Scientist: The target is a DUF503 domain-containing protein from Chloroflexota, with this sequence: MNVAVCALKFRLPENHSLKGKRQIVHSITGRLQNRFHVTAAEVEGQGLWQVCTIGIACVSNCGEHARETIEHAVAFVVEGYPDIEVLGVRMEVIPVD

The starting minibinder is: MPSSPSSSSEEEAEKKALEFLERVKRGELPEEGFREFFKAFADEADNLSDEQRLKLARVLLRAYEAFKRLLARR

Co-folded model of the target and the binder:
Amino acid sequence: MNVAVCALKFRLPENHSLKGKRQIVHSITGRLQNRFHVTAAEVEGQGLWQVCTIGIACVSNCGEHARETIEHAVAFVVEGYPDIEVLGVRMEVIPVD
Amino acid sequence: MPSSPSSSSEEEAEKKALEFLERVKRGELPEEGFREFFKAFADEADNLSDEQRLKLARVLLRAYEAFKRLLARR
């Protein structure tokens, strides 16, 4: 069994309120969880209006499948939210026995 | 009985994982985003066998530790 985890950090240069950011984050995390077998939430920077770090996790029997799922989830966000500016994507795959 | 130095690293890791699961269930993680992230899993743990709960606890702890590494400034 493997766990893939990802920290997706991005800017929202068009956003002008904390409420607006929370709506965007809720949209992103909800769609990720509906479209992919992942858990997603904002894990850092909750008080910032224009910066967000979303944590994504996927569990699979195959580490490459878990990584691929995370990669597809990140691409979905980037393609679906063209106004975000990606600052970084960091990922780790961990075997769990 | 005092903790044994002959306890395997696996046995200590199992204790740590189960303690982490209980912290999650009590909402005791310092990071607000991680409380929500892990709580749904912790709520499901009550429906699991002891063996399945241990597997879940290991997964959650490993994921948390990995996130902390990914978020580290260094």

Colleague: All the structures and outcomes here are computed predictions rather than measurements.

Scientist: The first candidate gives the binder tyrosine in place of Glu32, valine in place of Phe37, glutamine in place of Arg62 and lysine in place of Leu70. Should I worry about binding?

Colleague: Yes, it is predicted to worsen sharply, with no reliable bound arrangement. In the starting design, Phe37 covers target Thr39, Ala40, Ala41, Gly55 and Ala57, Arg62 lies against target Ile94 and Val96, and Leu70 rests on target Val5, Cys6 and Ala7. Shortening side chains and putting a charge on a nonpolar patch could both hurt, but we can't single out a mutation.

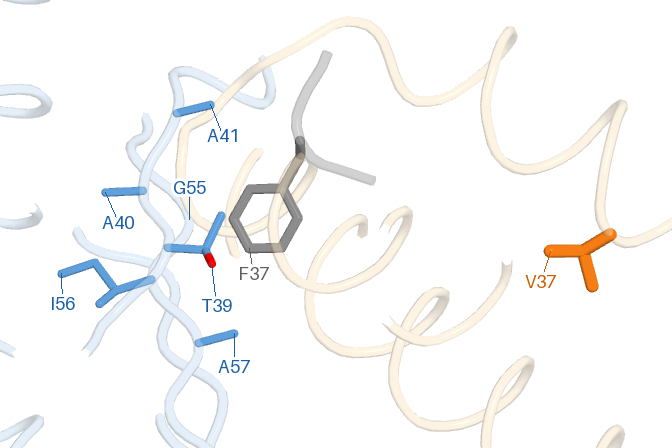
Valine (orange) in place of binder Phe37 (gray), laid onto the earlier design's pose, with target Thr39 to Ala41 and Gly55 to Ala57 in blue. Throughout, dashed lines are the polar contacts of just the one model drawn; the description keeps to bonds found in a majority of the models.

Scientist: With leucine in place of Phe37 and glycine in place of Ala63, is the binder stronger or weaker?

Colleague: Stronger, by prediction, so this becomes the current lead. Leu37 keeps the packing against target Thr39, Ala40 and Ala41 and adds a backbone hydrogen bond to Thr39. Position 63 only grazes target Val3 and Val5 either way. Leucine may let the helix settle more comfortably against that strand, though the mutations share the credit.

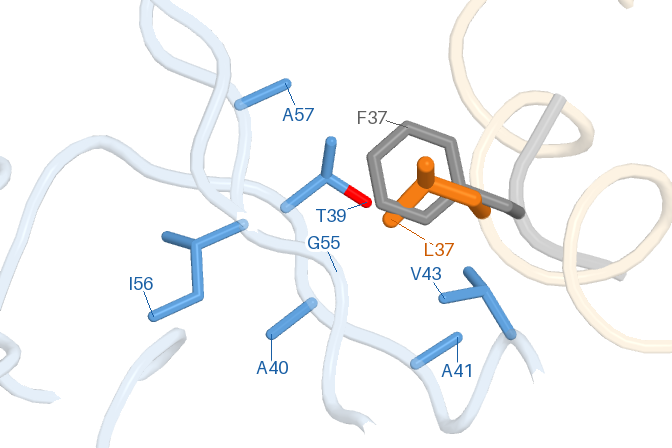
Leucine in place of binder Phe37, with target Thr39 to Ala41, Val43 and Gly55 to Ala57.

Scientist: Are arginine in place of Phe67 and phenylalanine in place of Leu70 likely to hurt the interaction?

Colleague: Yes, the predicted loss is large, and no convincing complex forms. In the current lead, Phe67 covers target Val5, Cys6 and Gly55 to Ala57, with Leu70 alongside. Arginine would bring charge onto that nonpolar surface, and a ring at 70 might crowd it.

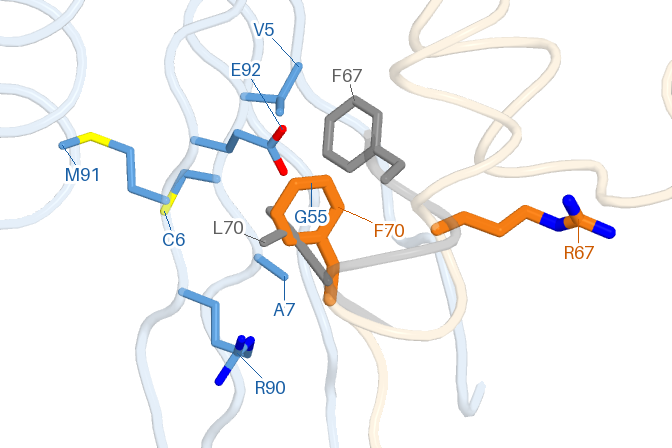
Arginine in place of binder Phe67 and phenylalanine in place of Leu70, with target Val5 to Ala7, Gly55 and Arg90 to Glu92.

Scientist: I'm worried about glutamine in place of Phe34. Should I be?

Colleague: Yes, binding is expected to weaken. Phe34 sits against target Val43, which glutamine hardly reaches. Binder Leu37 and Phe41 gain contacts while Phe67 loses target Ala57. A polar amide is probably a poor substitute for a ring beside valine.

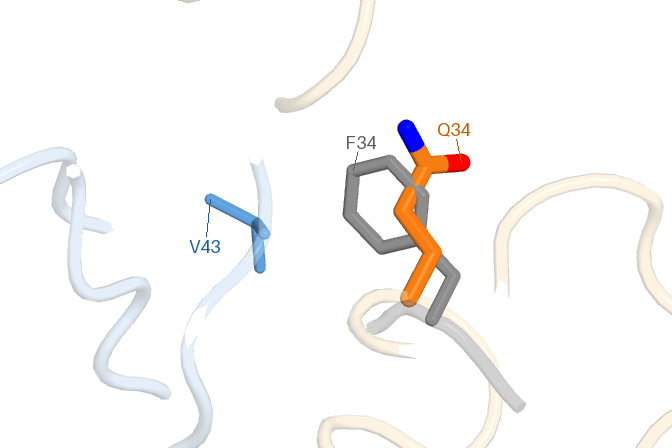
Glutamine in place of binder Phe34, with target Val43.

Scientist: Take alanine in place of Gly33, aspartate in place of Glu36, leucine in place of Val59 and leucine in place of Ala72. Stronger or weaker?

Colleague: Much weaker in the prediction, with no dependable placement on the target. In the current lead, Gly33 skims target Ala41 to Val43, Glu36 leans on target Ala41, and binder Val59 meets target Val3 and Val96. Ala72 has no lasting contact. Extra bulk at 33 or 59 may push the surfaces apart, but the cause stays open.

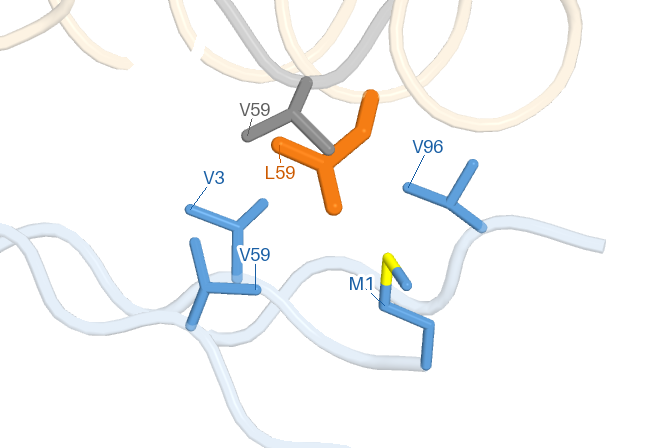
Leucine in place of binder Val59, with target Met1, Val3, Val59 and Val96.

Scientist: Would histidine in place of Glu36 hurt the interaction?

Colleague: No, predicted binding stays about the same, and the current lead stands. Glutamate packs against target Ala41, whereas histidine just brushes it, suggesting that neither this contact nor the negative charge contributes much.

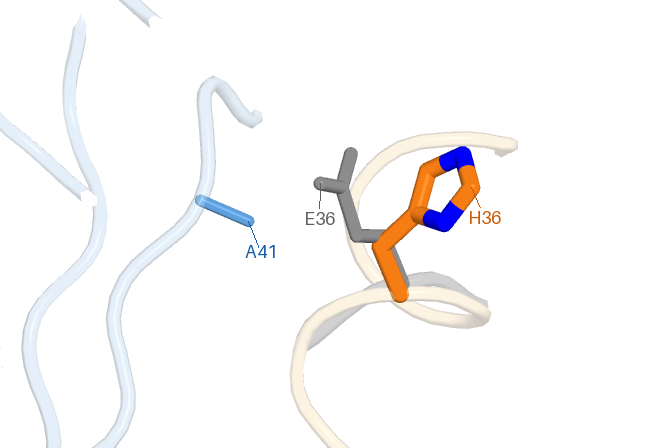
Histidine in place of binder Glu36, with target Ala41.

Scientist: Could phenylalanine in place of Leu71 wreck binding?

Colleague: Yes, predicted binding falls steeply. Leucine touches target Val43, and the ring also reaches target Ala7, Glu44 and Thr53. But although binder Leu37 gains target Gly55 to Ala57, it loses Ala41, while binder Phe34 loses target Val43 and Phe67 loses target Val5. The larger residue seems to make its contacts by displacing its neighbours.

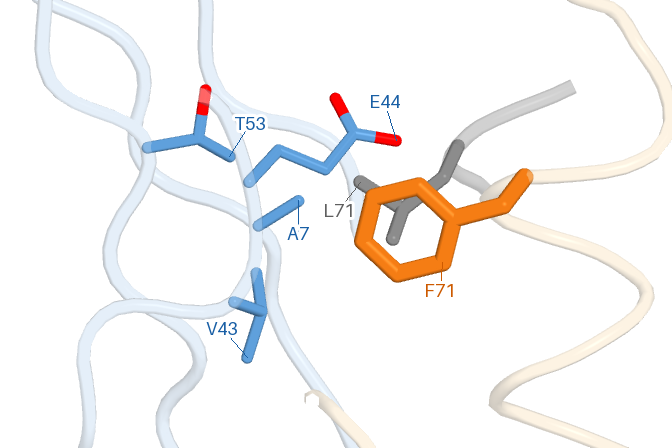
Phenylalanine in place of binder Leu71, with target Ala7, Val43, Glu44 and Thr53.

Scientist: How would you rate a candidate with glutamine in place of Arg58 and tyrosine in place of Phe67?

Colleague: Far weaker, as modelled, with no trustworthy docking. Arg58 only grazes target Val96 and Asp97 in the current lead, while Phe67 is closely packed. I suspect tyrosine's hydroxyl lacks room or a partner there. Like arginine, it adds polarity at 67, though neither mutation appears alone.

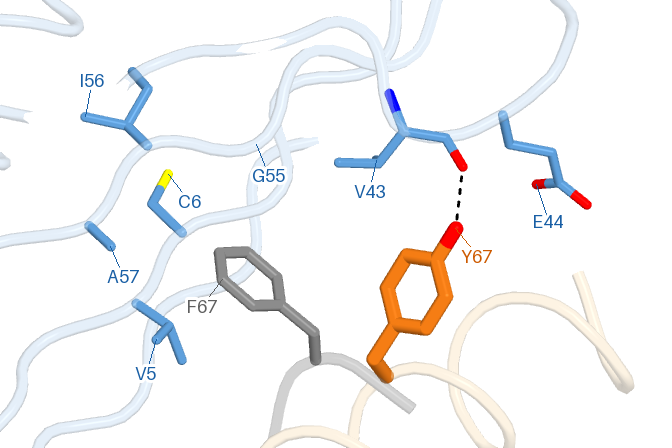
Tyrosine in place of binder Phe67, with target Val5, Cys6, Val43, Glu44 and Gly55 to Ala57.

Scientist: Is asparagine in place of Leu70 likely to do harm?

Colleague: Yes, a great deal, according to the prediction. Leucine fits against target Val5, Cys6, Ala7 and Arg90, with a backbone hydrogen bond to Arg90. Asparagine retains only a faint touch on Arg90, and binder Arg62 and Phe67 lose some packing too. Although similar in size, the amide apparently cannot replace leucine's hydrophobic surface.

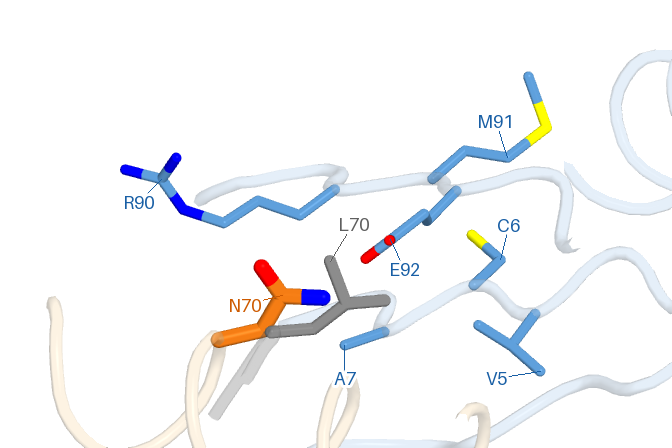
Asparagine in place of binder Leu70, with target Val5 to Ala7 and Arg90 to Glu92.

Scientist: Should tyrosine in place of Arg69 worry me?

Colleague: Yes, binding is predicted to worsen. Arginine forms a salt bridge with target Glu92, which the uncharged tyrosine scarcely meets. Binder Leu70 picks up packing against Glu92, but that seems not to repay the lost charge pairing.

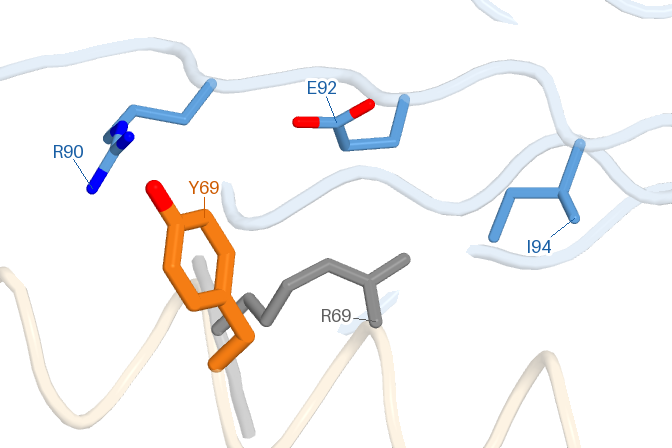
Tyrosine in place of binder Arg69, with target Arg90, Glu92 and Ile94.

Scientist: What about tyrosine in place of Glu32, tyrosine in place of Glu36, methionine in place of Leu37 and lysine in place of Arg69? Stronger or weaker?

Colleague: Much weaker, computationally. Position 32 stays clear of the target, and Tyr36 makes only glancing contact. Met37 holds target Thr39 but trades Ala40 and Ala41 for Gly55 and Ile56. Lys69 loses the salt bridge to target Glu92 despite staying positive. Arginine's reach may matter, though the other mutations cloud that reading.

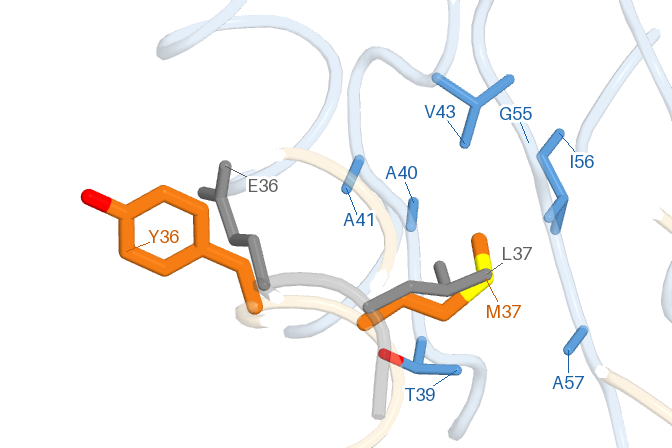
Methionine in place of binder Leu37 and tyrosine in place of Glu36, with target Thr39 to Ala41, Val43 and Gly55 to Ala57.

Scientist: Does methionine in place of Phe41 hurt the interaction?

Colleague: No, it is predicted to help, and it joins the current lead. Phenylalanine rests on target Thr39, while methionine only lightly touches target Thr39 and Val59. The contacts don't explain the gain, although a flexible chain may be easier to accommodate than a rigid ring.

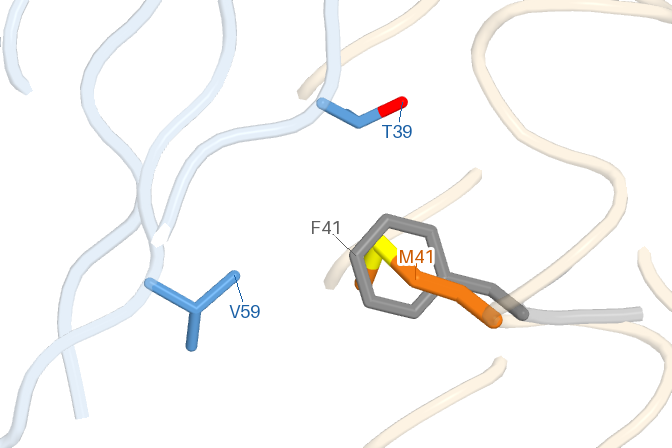
Methionine in place of binder Phe41, with target Thr39 and Val59.

Scientist: Should I worry about alanine in place of Phe34, methionine in place of Leu37, leucine in place of Ala66 and histidine in place of Arg73?

Colleague: Yes, predicted binding drops heavily, leaving no credible complex. Alanine removes the ring that covers target Val43, methionine may disturb the fit at target Thr39 to Ala41, and leucine adds bulk where Ala66 already meets target Ile94. Replacing Arg73 might ease repulsion from target Arg90, but any such benefit is hidden in this combination.

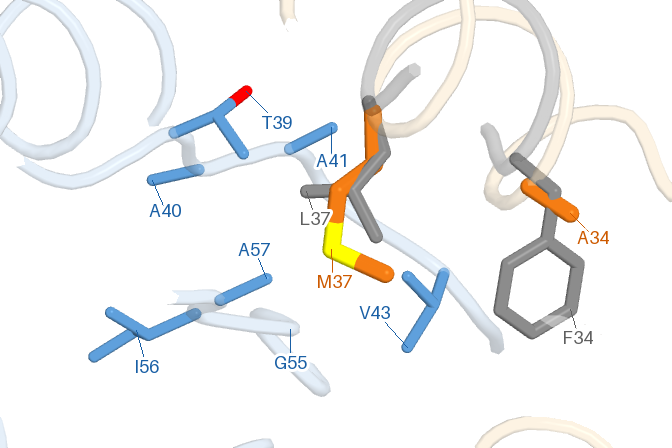
Methionine in place of binder Leu37 and alanine in place of Phe34, with target Thr39 to Ala41, Val43 and Gly55 to Ala57.

Scientist: Would alanine in place of Gly33 and tryptophan in place of Arg62 make a stronger or weaker binder?

Colleague: A far weaker one, the prediction says, again without a settled bound position. Gly33 passes close to target Glu42, Val43 and Gln46, where even a methyl group might intrude. Arg62 lies along target Ile94 and Val96 and hydrogen-bonds to the backbone of Pro95, an arrangement a bulky ring may not reproduce. Either mutation could be responsible.

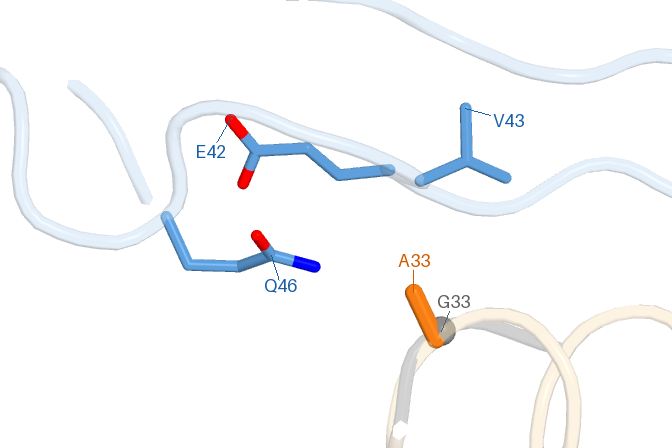
Alanine in place of binder Gly33, with target Glu42, Val43 and Gln46.

Scientist: Is serine in place of Gly33, on its own, likely to hurt?

Colleague: Yes, the predicted penalty is large. Serine grazes much the same target residues as glycine, while binder Met41 gains packing on target Thr39 and Phe67 loses target Ala57. Those small shifts hardly explain it. Together with the alanine candidates, though, it suggests there is little room for a side chain here.

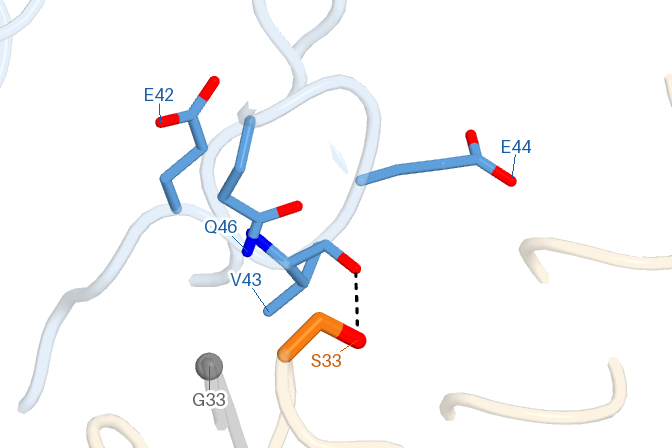
Serine in place of binder Gly33, with target Glu42, Val43, Glu44 and Gln46.

Scientist: Could asparagine in place of Leu37, glutamate in place of Lys55, lysine in place of Arg69 and isoleucine in place of Leu70 wreck binding?

Colleague: Yes, it is expected to be much worse, and the binder finds no reliable seat. Asparagine makes a packing position polar, glutamate puts negative charge near target Asp97, and lysine risks the salt bridge to target Glu92. Isoleucine stays hydrophobic but changes shape against target Val5 to Ala7. Their effects can't be separated here.

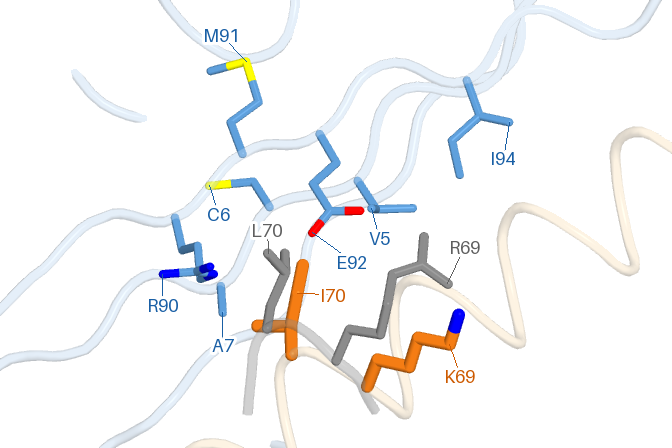
Isoleucine in place of binder Leu70 and lysine in place of Arg69, with target Val5 to Ala7, Arg90 to Glu92 and Ile94.

Scientist: With just valine in place of Leu70, stronger or weaker?

Colleague: Predicted to be much weaker. Valine keeps contact with target Arg90 but loses Val5, Cys6 and Ala7. Binder Arg62 also loses target Ile94 and its hydrogen bond to Pro95. Being hydrophobic seems insufficient at 70, where valine is probably too short.

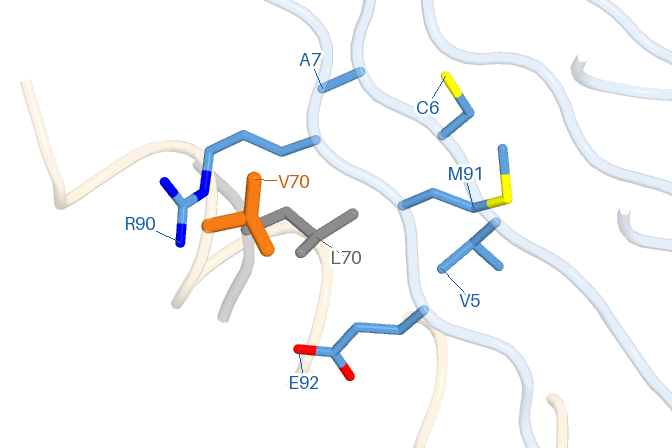
Valine in place of binder Leu70, with target Val5 to Ala7 and Arg90 to Glu92.

Scientist: Would lysine in place of Ala40, lysine in place of Glu44, tyrosine in place of Leu56 and isoleucine in place of Leu70 harm the interaction?

Colleague: No, they are predicted to help, and this becomes the current lead. The binder's old residues at 40, 44 and 56 have no steady target contact. Now Lys40 hydrogen-bonds to target Gln33 and the backbone of target Ala40, Lys44 hydrogen-bonds to target Thr39, and Tyr56 brushes target Val59. Ile70 keeps leucine's packing, adds target Glu92 and makes a backbone hydrogen bond to Arg90.

Elsewhere, binder Gly33 gains a backbone hydrogen bond to target Gln46, while Leu37 and Arg62 lose their hydrogen bonds to target Thr39 and Pro95. The long lysines plausibly help by reaching new polar partners, but the gain belongs to the whole set.

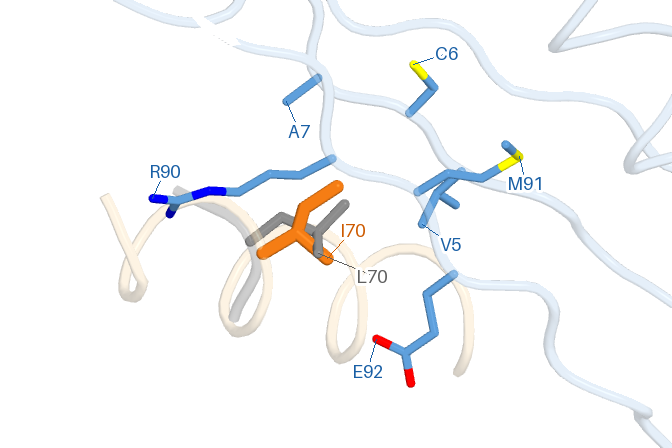
Isoleucine in place of binder Leu70, with target Val5 to Ala7 and Arg90 to Glu92.

Scientist: Should I worry about glutamate in place of Ser9 and alanine in place of Asp43?

Colleague: No, predicted binding is essentially unchanged, so the current lead stays. Neither position has a steady target contact before or after. Binder Arg73 loses a backbone hydrogen bond to target Arg90, with little apparent cost.

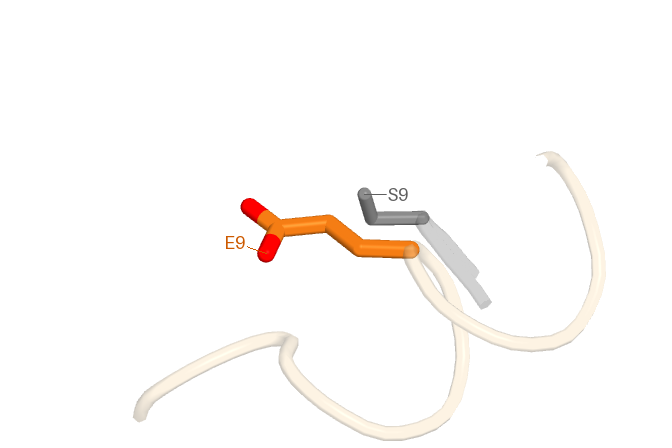
Glutamate in place of binder Ser9, with no target residue near enough to be drawn.

Scientist: Which design is best overall?

Colleague: The one that carries forward Leu37, Gly63 and Met41, plus Lys40, Lys44, Tyr56 and Ile70. It is predicted to bind far better than the starting design, with a confidently modelled interface. Its sequence is: MPSSPSSSSEEEAEKKALEFLERVKRGELPEEGFRELFKKMADKADNLSDEQRLKYARVLLRGYEAFKRILARR

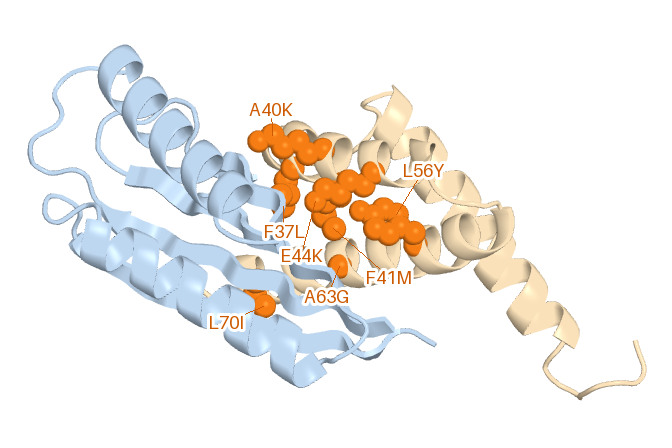
The whole final complex, with the target pale blue, the binder pale orange and side chains that differ from the start as orange spheres.

Scientist: So what does this target want from a binder?

Colleague: The predictions favor two helices laying well-fitted hydrophobic side chains across the target's strands. On the binder's second helix, that means phenylalanine at 34 against target Val43, leucine at 37 over target Thr39 to Ala41, flexible methionine at 41, and glycine at 33. On the third, Phe67 and a leucine or isoleucine at 70 cover the patch around target Val5, while Val59, Arg62 and Ala66 pack along target Val3, Val96 and Ile94.

Around that core, they favor long, positively charged side chains with partners in reach: arginine at 69 for target Glu92 and, with less certain individual credit, lysines at 40 and 44 for target Gln33 and Thr39. They argue against adding a side chain at 33, a polar residue at 34 or 70, a shorter one at 70, a bulky ring at 71 and, more tentatively, polarity at 67.